Q: The target is a colicin immunity protein from Enterobacterales: MNYDSYNEVLDYLIVFFNERVNSSIYLEKIMTLIEGSRSEKTVMIRAIYETYMQYVKQNKDGIKVIAGEKEMWIDLLHHWQ
The starting design is an antibody Fv: VH: QVQLQESGPGLVKPSQTLSLTCTVSGYSITRPARSNWIRQHPGKGLEWIGYIRYIGSTKYNPSLKSRVTISRDTSKNQFSLKLSSVTAADTAVYYCARSDNEGAYWGQGTLVTVSS VL: DVVMTQSPLSLPVTLGQPASISCRSSQSVKYSEGITLLEWFQQRPGQSPRLLIYGASSRFSGVPDRFSGSGSGTDFTLKISRVEAEDVGVYYCYQFLQHPHTFGQGTKLEIK

A model of the two together, with the target as the first chain:
């Protein structure tokens, strides 16, 4: 994944969430940020992550952890700090 | 430079379907953005009609939802509005608009008059 | 629906004087800390709306610094520090946290 462009990160996250989020409510919330929020990149990525973690915590049966996923979120949360 | 241009008939008879197309240039409609239709009745404020996402899913204003269809043609970089069973109350200036995390782009608007 | 209520609806202002427009939402339009999905648009006579303020308080690119936005949650204000002739038009607040997206009724700013 290329972190040099914010739009490339957003493109990746869109695919990531469409493959993993099986809730129209949570997917809509995440896509609202990605498609329309204009906040600072760090604030945006944190809000996206927190929304996803709310979904993960509430959906015990639906989420499989993929190798490297934790490292991906660490990288994203620190890249623009 | 991003440009949006509405096109379609300016006069529609009652009970017919209003059909408009927004042509987008300088910006792909497959990028993560919402492609909106918004209208403004004569002398009044703005009303959100609905949008289509870059992935093809739609959301509509419940006040119109049984009459509204928004669609896209990615090969022509266009998205379209159909509003069925129109009445004089649907007379308005219709805008297409796209926004993403960095831009807000509006067409110039097109007046659609519903009259016998 | 989230109802966006603007006041005043008509705002006559003397050139060079400040103007203040209020927008109140029936529900919070705050997504999370640091993210509020509230925007202000300006529509000059005969033109399409243009974005002025996003995130309740941030000026969009190319917008003069005499425009400022403030507020949080449900109560928002657009201020113009010194009104100029080019500021004539209708101002709308807009929320896109909840569906349907909704606009305020508009505030018509006129030079008196």
């Amino acid at each position: 994944m290329n972190y040099d462009s914010y739009n490339e990160v957003l493109d990746y996250l869109i695919v990531f969430f469409n493959e993993r989020v099986n809730s129209s409510i949570y997917l809509e919330k995440i896509m609202t940020l990605i498609e329309g929020s204009r906040s600072e990149k760090t604030v945006m990525i944190r809000a996206i992550y927190e929304t996803y973690m709310q979904y993960v915590k509430q959906n015990k049966d639906g989420i499989k952890v993929i190798a490297g996923e934790k490292e991906m979120w660490i990288d994203l949360l620190h890249h623009w700090q | 430079q991003v440009q949006l241009q509405e096109s379609g008939p300016g006069l529609v008879k009652p009970s017919q379907t209003l059909s408009l197309t927004c042509t987008v240039s300088g910006y792909s409609i497959t990028r993560p953005a919402r492609s909106n239709w918004i209208r403004q009745h004569p002398g009044k404020g703005l009303e959100w009609i609905g949008y289509i996402r870059y992935i093809g899913s739609t959301k509509y204003n419940p006040s119109l939802k049984s009459r509204v269809t928004i669609s896209r043609d990615t090969s022509k970089n266009q998205f379209s509005l159909k509003l069925s069973s129109v009445t004089a109350a649907d007379t308005a200036v219709y805008y297409c608009a796209r926004s993403d995390n960095e831009g807000a782009y509006w067409g110039q608007g097109t007046l659609v008059t519903v009259s016998s | 629906d989230v109802v966006m209520t603007q006041s005043p609806l008509s705002l006559p202002v003397t050139l060079g004087q400040p103007a203040s427009i209020s927008c109140r939402s029936s529900q919070s339009v705050k997504y999370s800390e640091g993210i509020t999905l509230l925007e202000w648009f300006q529509q000059r006579p005969g033109q399409s709306p243009r974005l002025l303020i996003y995130g309740a308080s941030s000026r969009f690119s190319g917008v003069p610094d005499r425009f400022s936005g403030s507020g949080s949650g449900t109560d928002f204000t657009l201020k113009i520090s010194r009104v100029e002739a080019e500021d004539v038009g209708v101002y709308y607040c807009y929320q896109f946290l909840q569906h349907p997206h909704t606009f305020g009724q508009g505030t018509k700013l006129e030079i008196k």
How does it sit?

A: It lies across several target helices and a loop. Heavy R34 and R53 pair with the target's acidic E35, and R53 also with E28. Light E39 pairs with R38 in the loop, while light Y31 reaches K29, L33 and T51. Residues without a heavy or light label are the target's, and numbering runs sequentially along each chain. Every effect rests on a computed assessment of a modelled interface, so neither structures nor outcomes are measured.

Q: What comes of Y to M at light position 31 with Y to W at light position 54?

A: The variant underperforms in silico, with no reliable pose. Light Y31, in CDR-L1, lay against K29 and L33 and hydrogen-bonded to T51 and the K29 backbone; methionine lacks its ring and hydroxyl. Framework residue light Y54 rested against R38, where tryptophan may be too large.

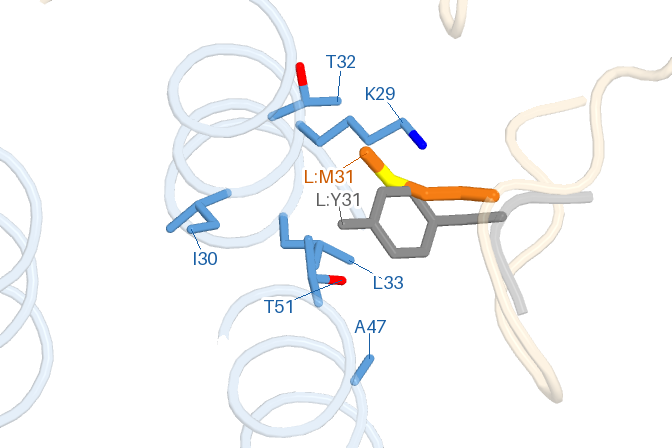
Y to M at light position 31 near K29, L33 and T51, with the old side chain gray, the new one orange and the target blue. Each close-up shows one of several predicted models, with close polar atoms joined by dashes; a bond that most other predictions lack is treated as absent in the text.

Q: And P to I at heavy position 32 with G to I at heavy position 103?

A: This is predicted to be tolerated, with no real difference, so the parent sequence stays. In CDR-H1, heavy I32 keeps proline's contacts with D11 and I14 and adds L10 and E35, without evident benefit. In CDR-H3, heavy I103 still bonds to R38 through its backbone, which needs no particular side chain.

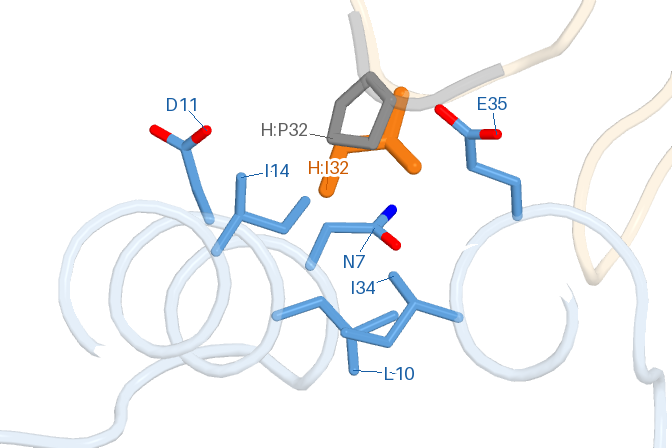
P to I at heavy position 32 near L10, D11, I14 and E35.

Q: What about P to A at heavy position 32 with R to Q at heavy position 53?

A: The pair is predicted to be severely damaging, and the placement becomes uncertain. Alanine offers D11 and I14 less surface than proline. Neutral glutamine cannot reproduce the CDR-H2 arginine's salt bridges to E28 and E35, a plausible cause.

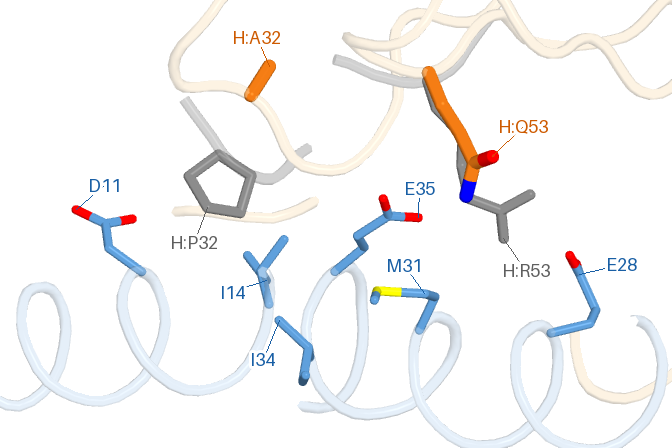
R to Q at heavy position 53 and P to A at heavy position 32, laid onto the parent's pose near D11, I14, E28 and E35.

Q: How does N to S at heavy position 101 fare with Y to F at light position 31?

A: It underperforms badly in silico, leaving no trustworthy pose. The shorter serine may not reach Y6 as heavy N101 did from CDR-H3. Phenylalanine keeps the light Y31 ring but drops its hydrogen-bonding hydroxyl.

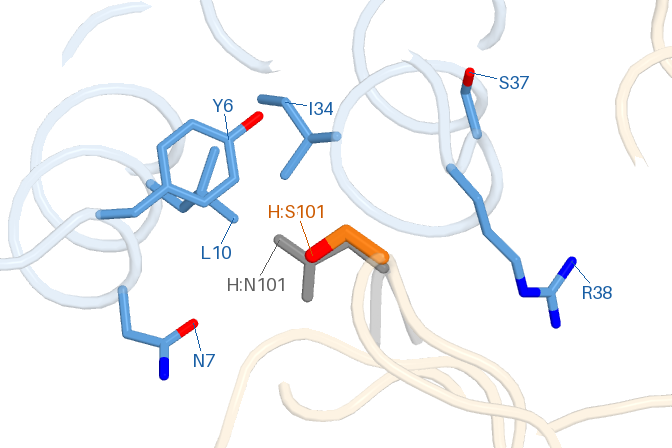
N to S at heavy position 101 near Y6, N7 and L10.

Q: Suppose Y to F at light position 31 comes with G to A at light position 34?

A: That is predicted to be damaging, and the binder's position is again unresolved. The hydroxyl is missing, and alanine may disturb the CDR-L1 backbone where light G34 bonded to S39. Neither change is isolated.

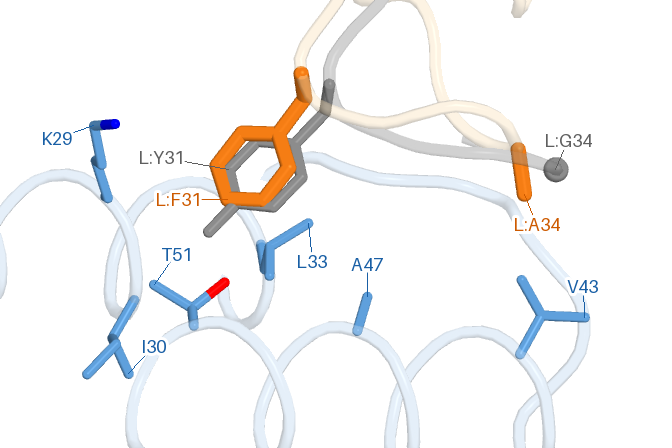
Y to F at light position 31 and G to A at light position 34 near K29, L33, V43 and T51.

Q: What follows from Y to P at heavy position 54 with E to S at light position 39?

A: The variant falls far short, underperforming in silico with no settled pose. Proline removes the ring that touched I14 and constrains CDR-H2. Serine removes the CDR-L1 charge that paired with R38.

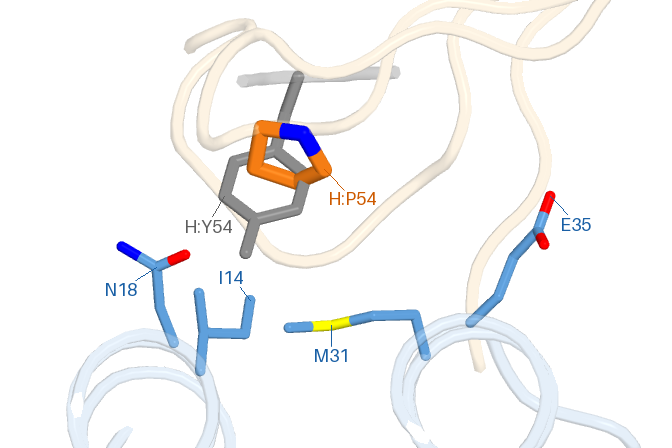
Y to P at heavy position 54 near I14, N18 and M31.

Q: And R to D at heavy position 34 with E to D at light position 39?

A: These are predicted to be highly damaging, and no dependable complex emerges. Heavy R34 formed a salt bridge from CDR-H1 to E35, which aspartate would repel. Light D39 keeps its charge but may be too short for R38.

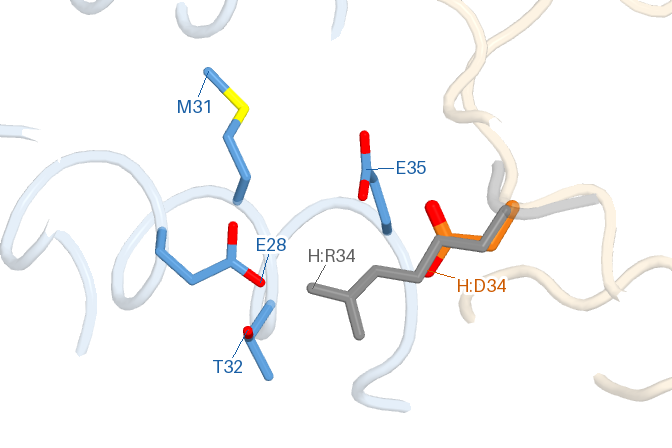
R to D at heavy position 34, laid onto the parent's pose near E28, T32 and E35.

Q: What of R to K at heavy position 53 with G to I at light position 34?

A: In silico it underperforms by a wide margin, without a clear pose. Lysine stays positive but lacks arginine's broad tip, which may be needed to span E28 and E35. Branched isoleucine could also strain the light loop near S39.

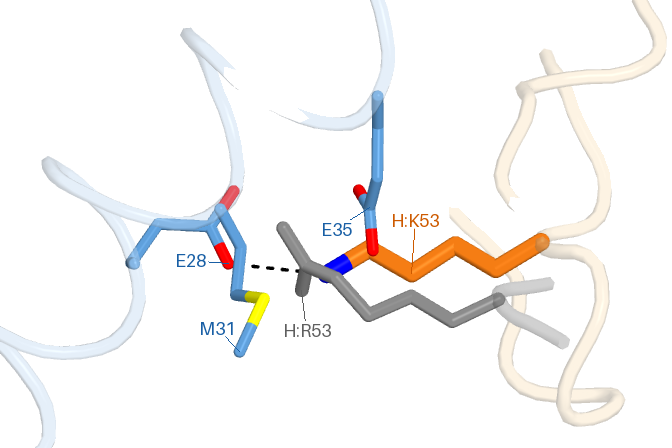
R to K at heavy position 53 near E28, M31 and E35.

Q: How about G to L at both heavy position 103 and light position 34?

A: The combination is predicted to be very damaging, and the pose is unreliable. The glycines bonded through their backbones to R38 and S39 respectively. Since heavy position 103 accepted isoleucine, suspicion leans toward light L34.

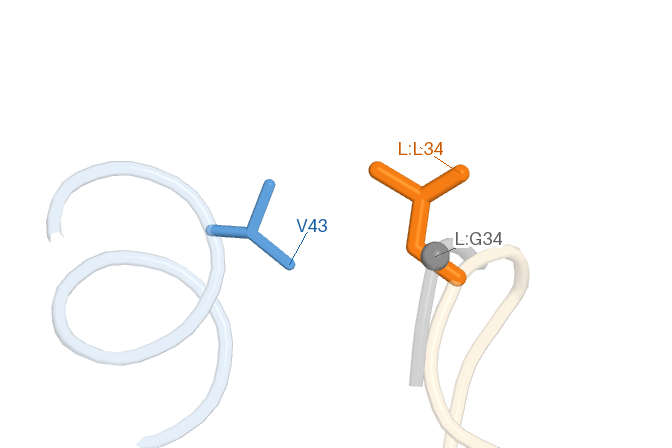
G to L at light position 34 near V43.

Q: What happens with P to A at heavy position 32 and A to G at heavy position 33?

A: This variant outperforms in silico and becomes the parent sequence. Heavy A32 trades proline's contacts with D11 and I14 for a backbone hydrogen bond to D11, plausibly because alanine has the amide hydrogen proline lacks. Heavy position 33 only grazes E35 either way, though glycine may let the loop adjust. Alanine's earlier poor showing may therefore reflect the accompanying loss of heavy R53.

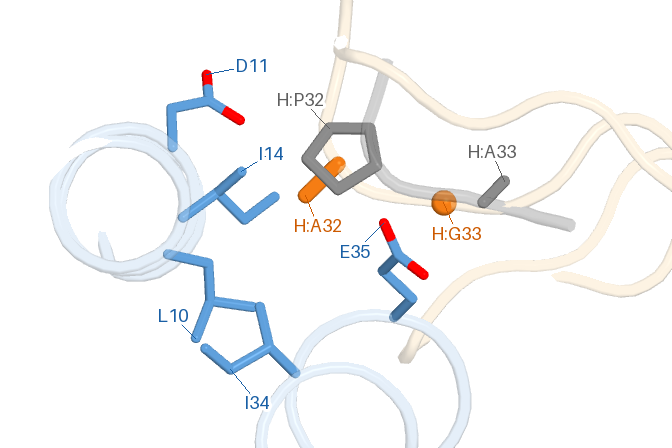
P to A at heavy position 32 and A to G at heavy position 33 near D11, I14 and E35.

Q: And I to F at heavy position 55 with N to T at heavy position 101?

A: They are predicted to be damaging. In CDR-H2, heavy F55 meets I14 as isoleucine did, but heavy T101 only brushes Y6, where asparagine sat snugly. The heavy A32 bond to D11 and the light I35 contact with S39 also disappear.

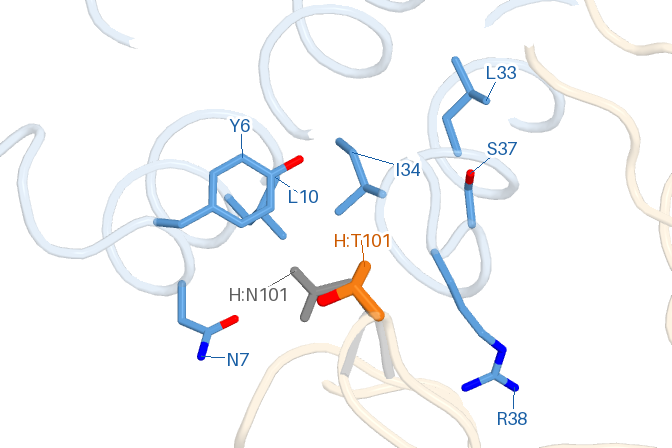
N to T at heavy position 101 near Y6, N7 and L10.

Q: What about R to P at heavy position 31 with R to Q at heavy position 53?

A: The variant underperforms the parent sequence in silico. Heavy P31 settles against D11 and I14, where arginine only skimmed N7 and D11. Heavy Q53 keeps M31 but loses both salt bridges. Heavy S99 gains hydrogen bonds to E35 and R38, apparently too little compensation, while CDR-L1 loses contacts with K29, S37 and S39.

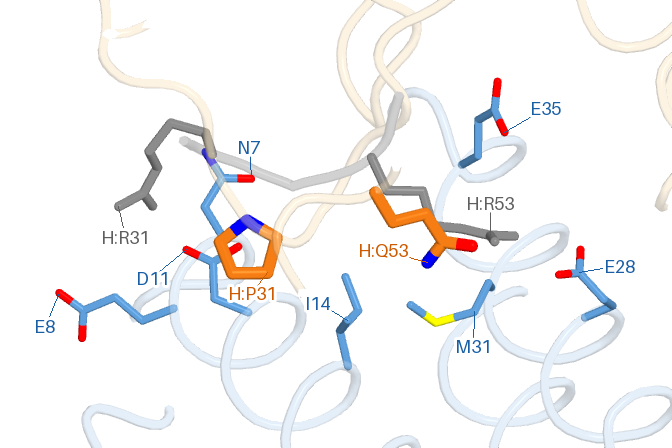
R to Q at heavy position 53 and R to P at heavy position 31 near D11, I14, E28 and E35.

Q: How does Y to I at heavy position 54 do with G to D at light position 34?

A: It is predicted to be advantageous, and both changes carry forward. Heavy I54 keeps tyrosine's contact with I14, a natural hydrophobic match. Light position 34, already marginal in this parent, stays at the fringe of S39 and V43, so glycine is not essential there. Heavy A32 gains L10 and light F96 gains T32, suggesting slightly different seating.

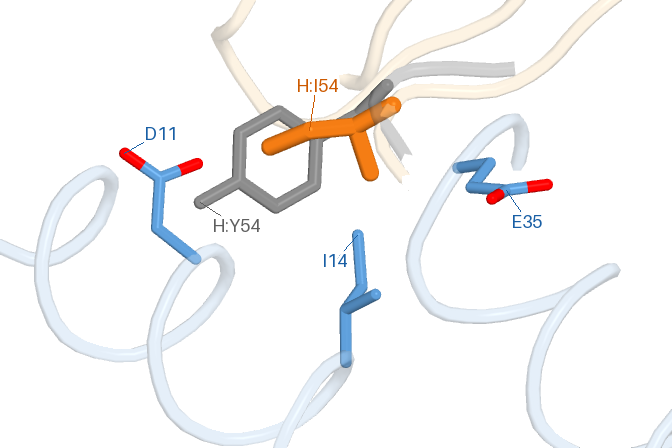
Y to I at heavy position 54 near D11, I14 and E35.

Q: And K to R at heavy position 59 with Y to D at light position 31?

A: That underperforms in silico. In CDR-H2, heavy R59 forms a salt bridge with E28, which lysine hardly reached, and new contacts with N7 and A47 appear elsewhere. But light D31 retains only a faint touch of L33, losing K29 and T51, while light I35 leaves S39 and V43. Losing the tyrosine probably outweighs the gains.

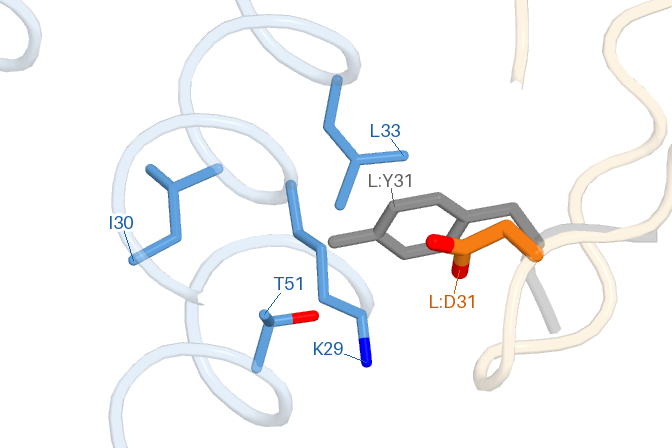
Y to D at light position 31 near K29, L33 and T51.

Q: What comes of T to S at heavy position 30 with K to N at heavy position 59?

A: The pair outperforms in silico and is kept. Heavy T30 grazed D11, whereas serine makes no consistent contact, and heavy N59 is as marginal to E28 as lysine was. The contacts do not explain the gain.

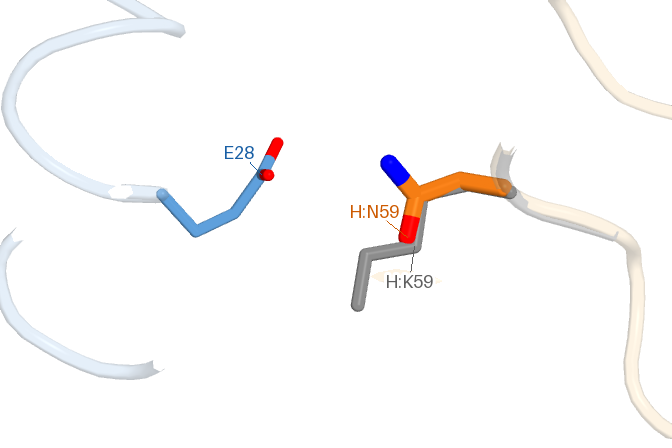
K to N at heavy position 59 near E28.

Q: Which design is best overall?

A: That last variant, which far outperforms the start in silico and has a confidently predicted interface. It carries heavy S30, A32, G33, I54 and N59, plus light D34.
Its sequence is: VH: QVQLQESGPGLVKPSQTLSLTCTVSGYSISRAGRSNWIRQHPGKGLEWIGYIRIIGSTNYNPSLKSRVTISRDTSKNQFSLKLSSVTAADTAVYYCARSDNEGAYWGQGTLVTVSS VL: DVVMTQSPLSLPVTLGQPASISCRSSQSVKYSEDITLLEWFQQRPGQSPRLLIYGASSRFSGVPDRFSGSGSGTDFTLKISRVEAEDVGVYYCYQFLQHPHTFGQGTKLEIK

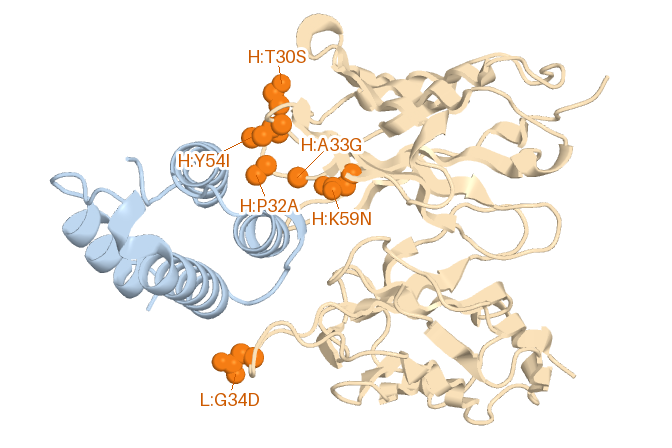
The final complex, with the target pale blue, the binder pale orange and side chains that differ from the start as orange spheres.

Q: What does this target want from a binder?

A: The predictions favor arginines at heavy positions 34 and 53 for E28 and E35, with heavy Y51 and light H99 also hydrogen-bonding to E28. For R38, they favor glutamate at light position 39, framework contacts from light L51 and Y54, and backbone bonds from heavy positions 100 and 103. Tyrosine suits light position 31, offering both ring and hydroxyl, with hydrophobic light I35 nearby. Heavy A32 with G33 suits D11, and heavy I54 suits I14.

Changes always came in pairs, so individual blame is inferred. Still, the predictions argue against replacing those arginines, light E39 or light Y31, even conservatively, and against serine or threonine at heavy position 101 or hydrophobic side chains at light position 34.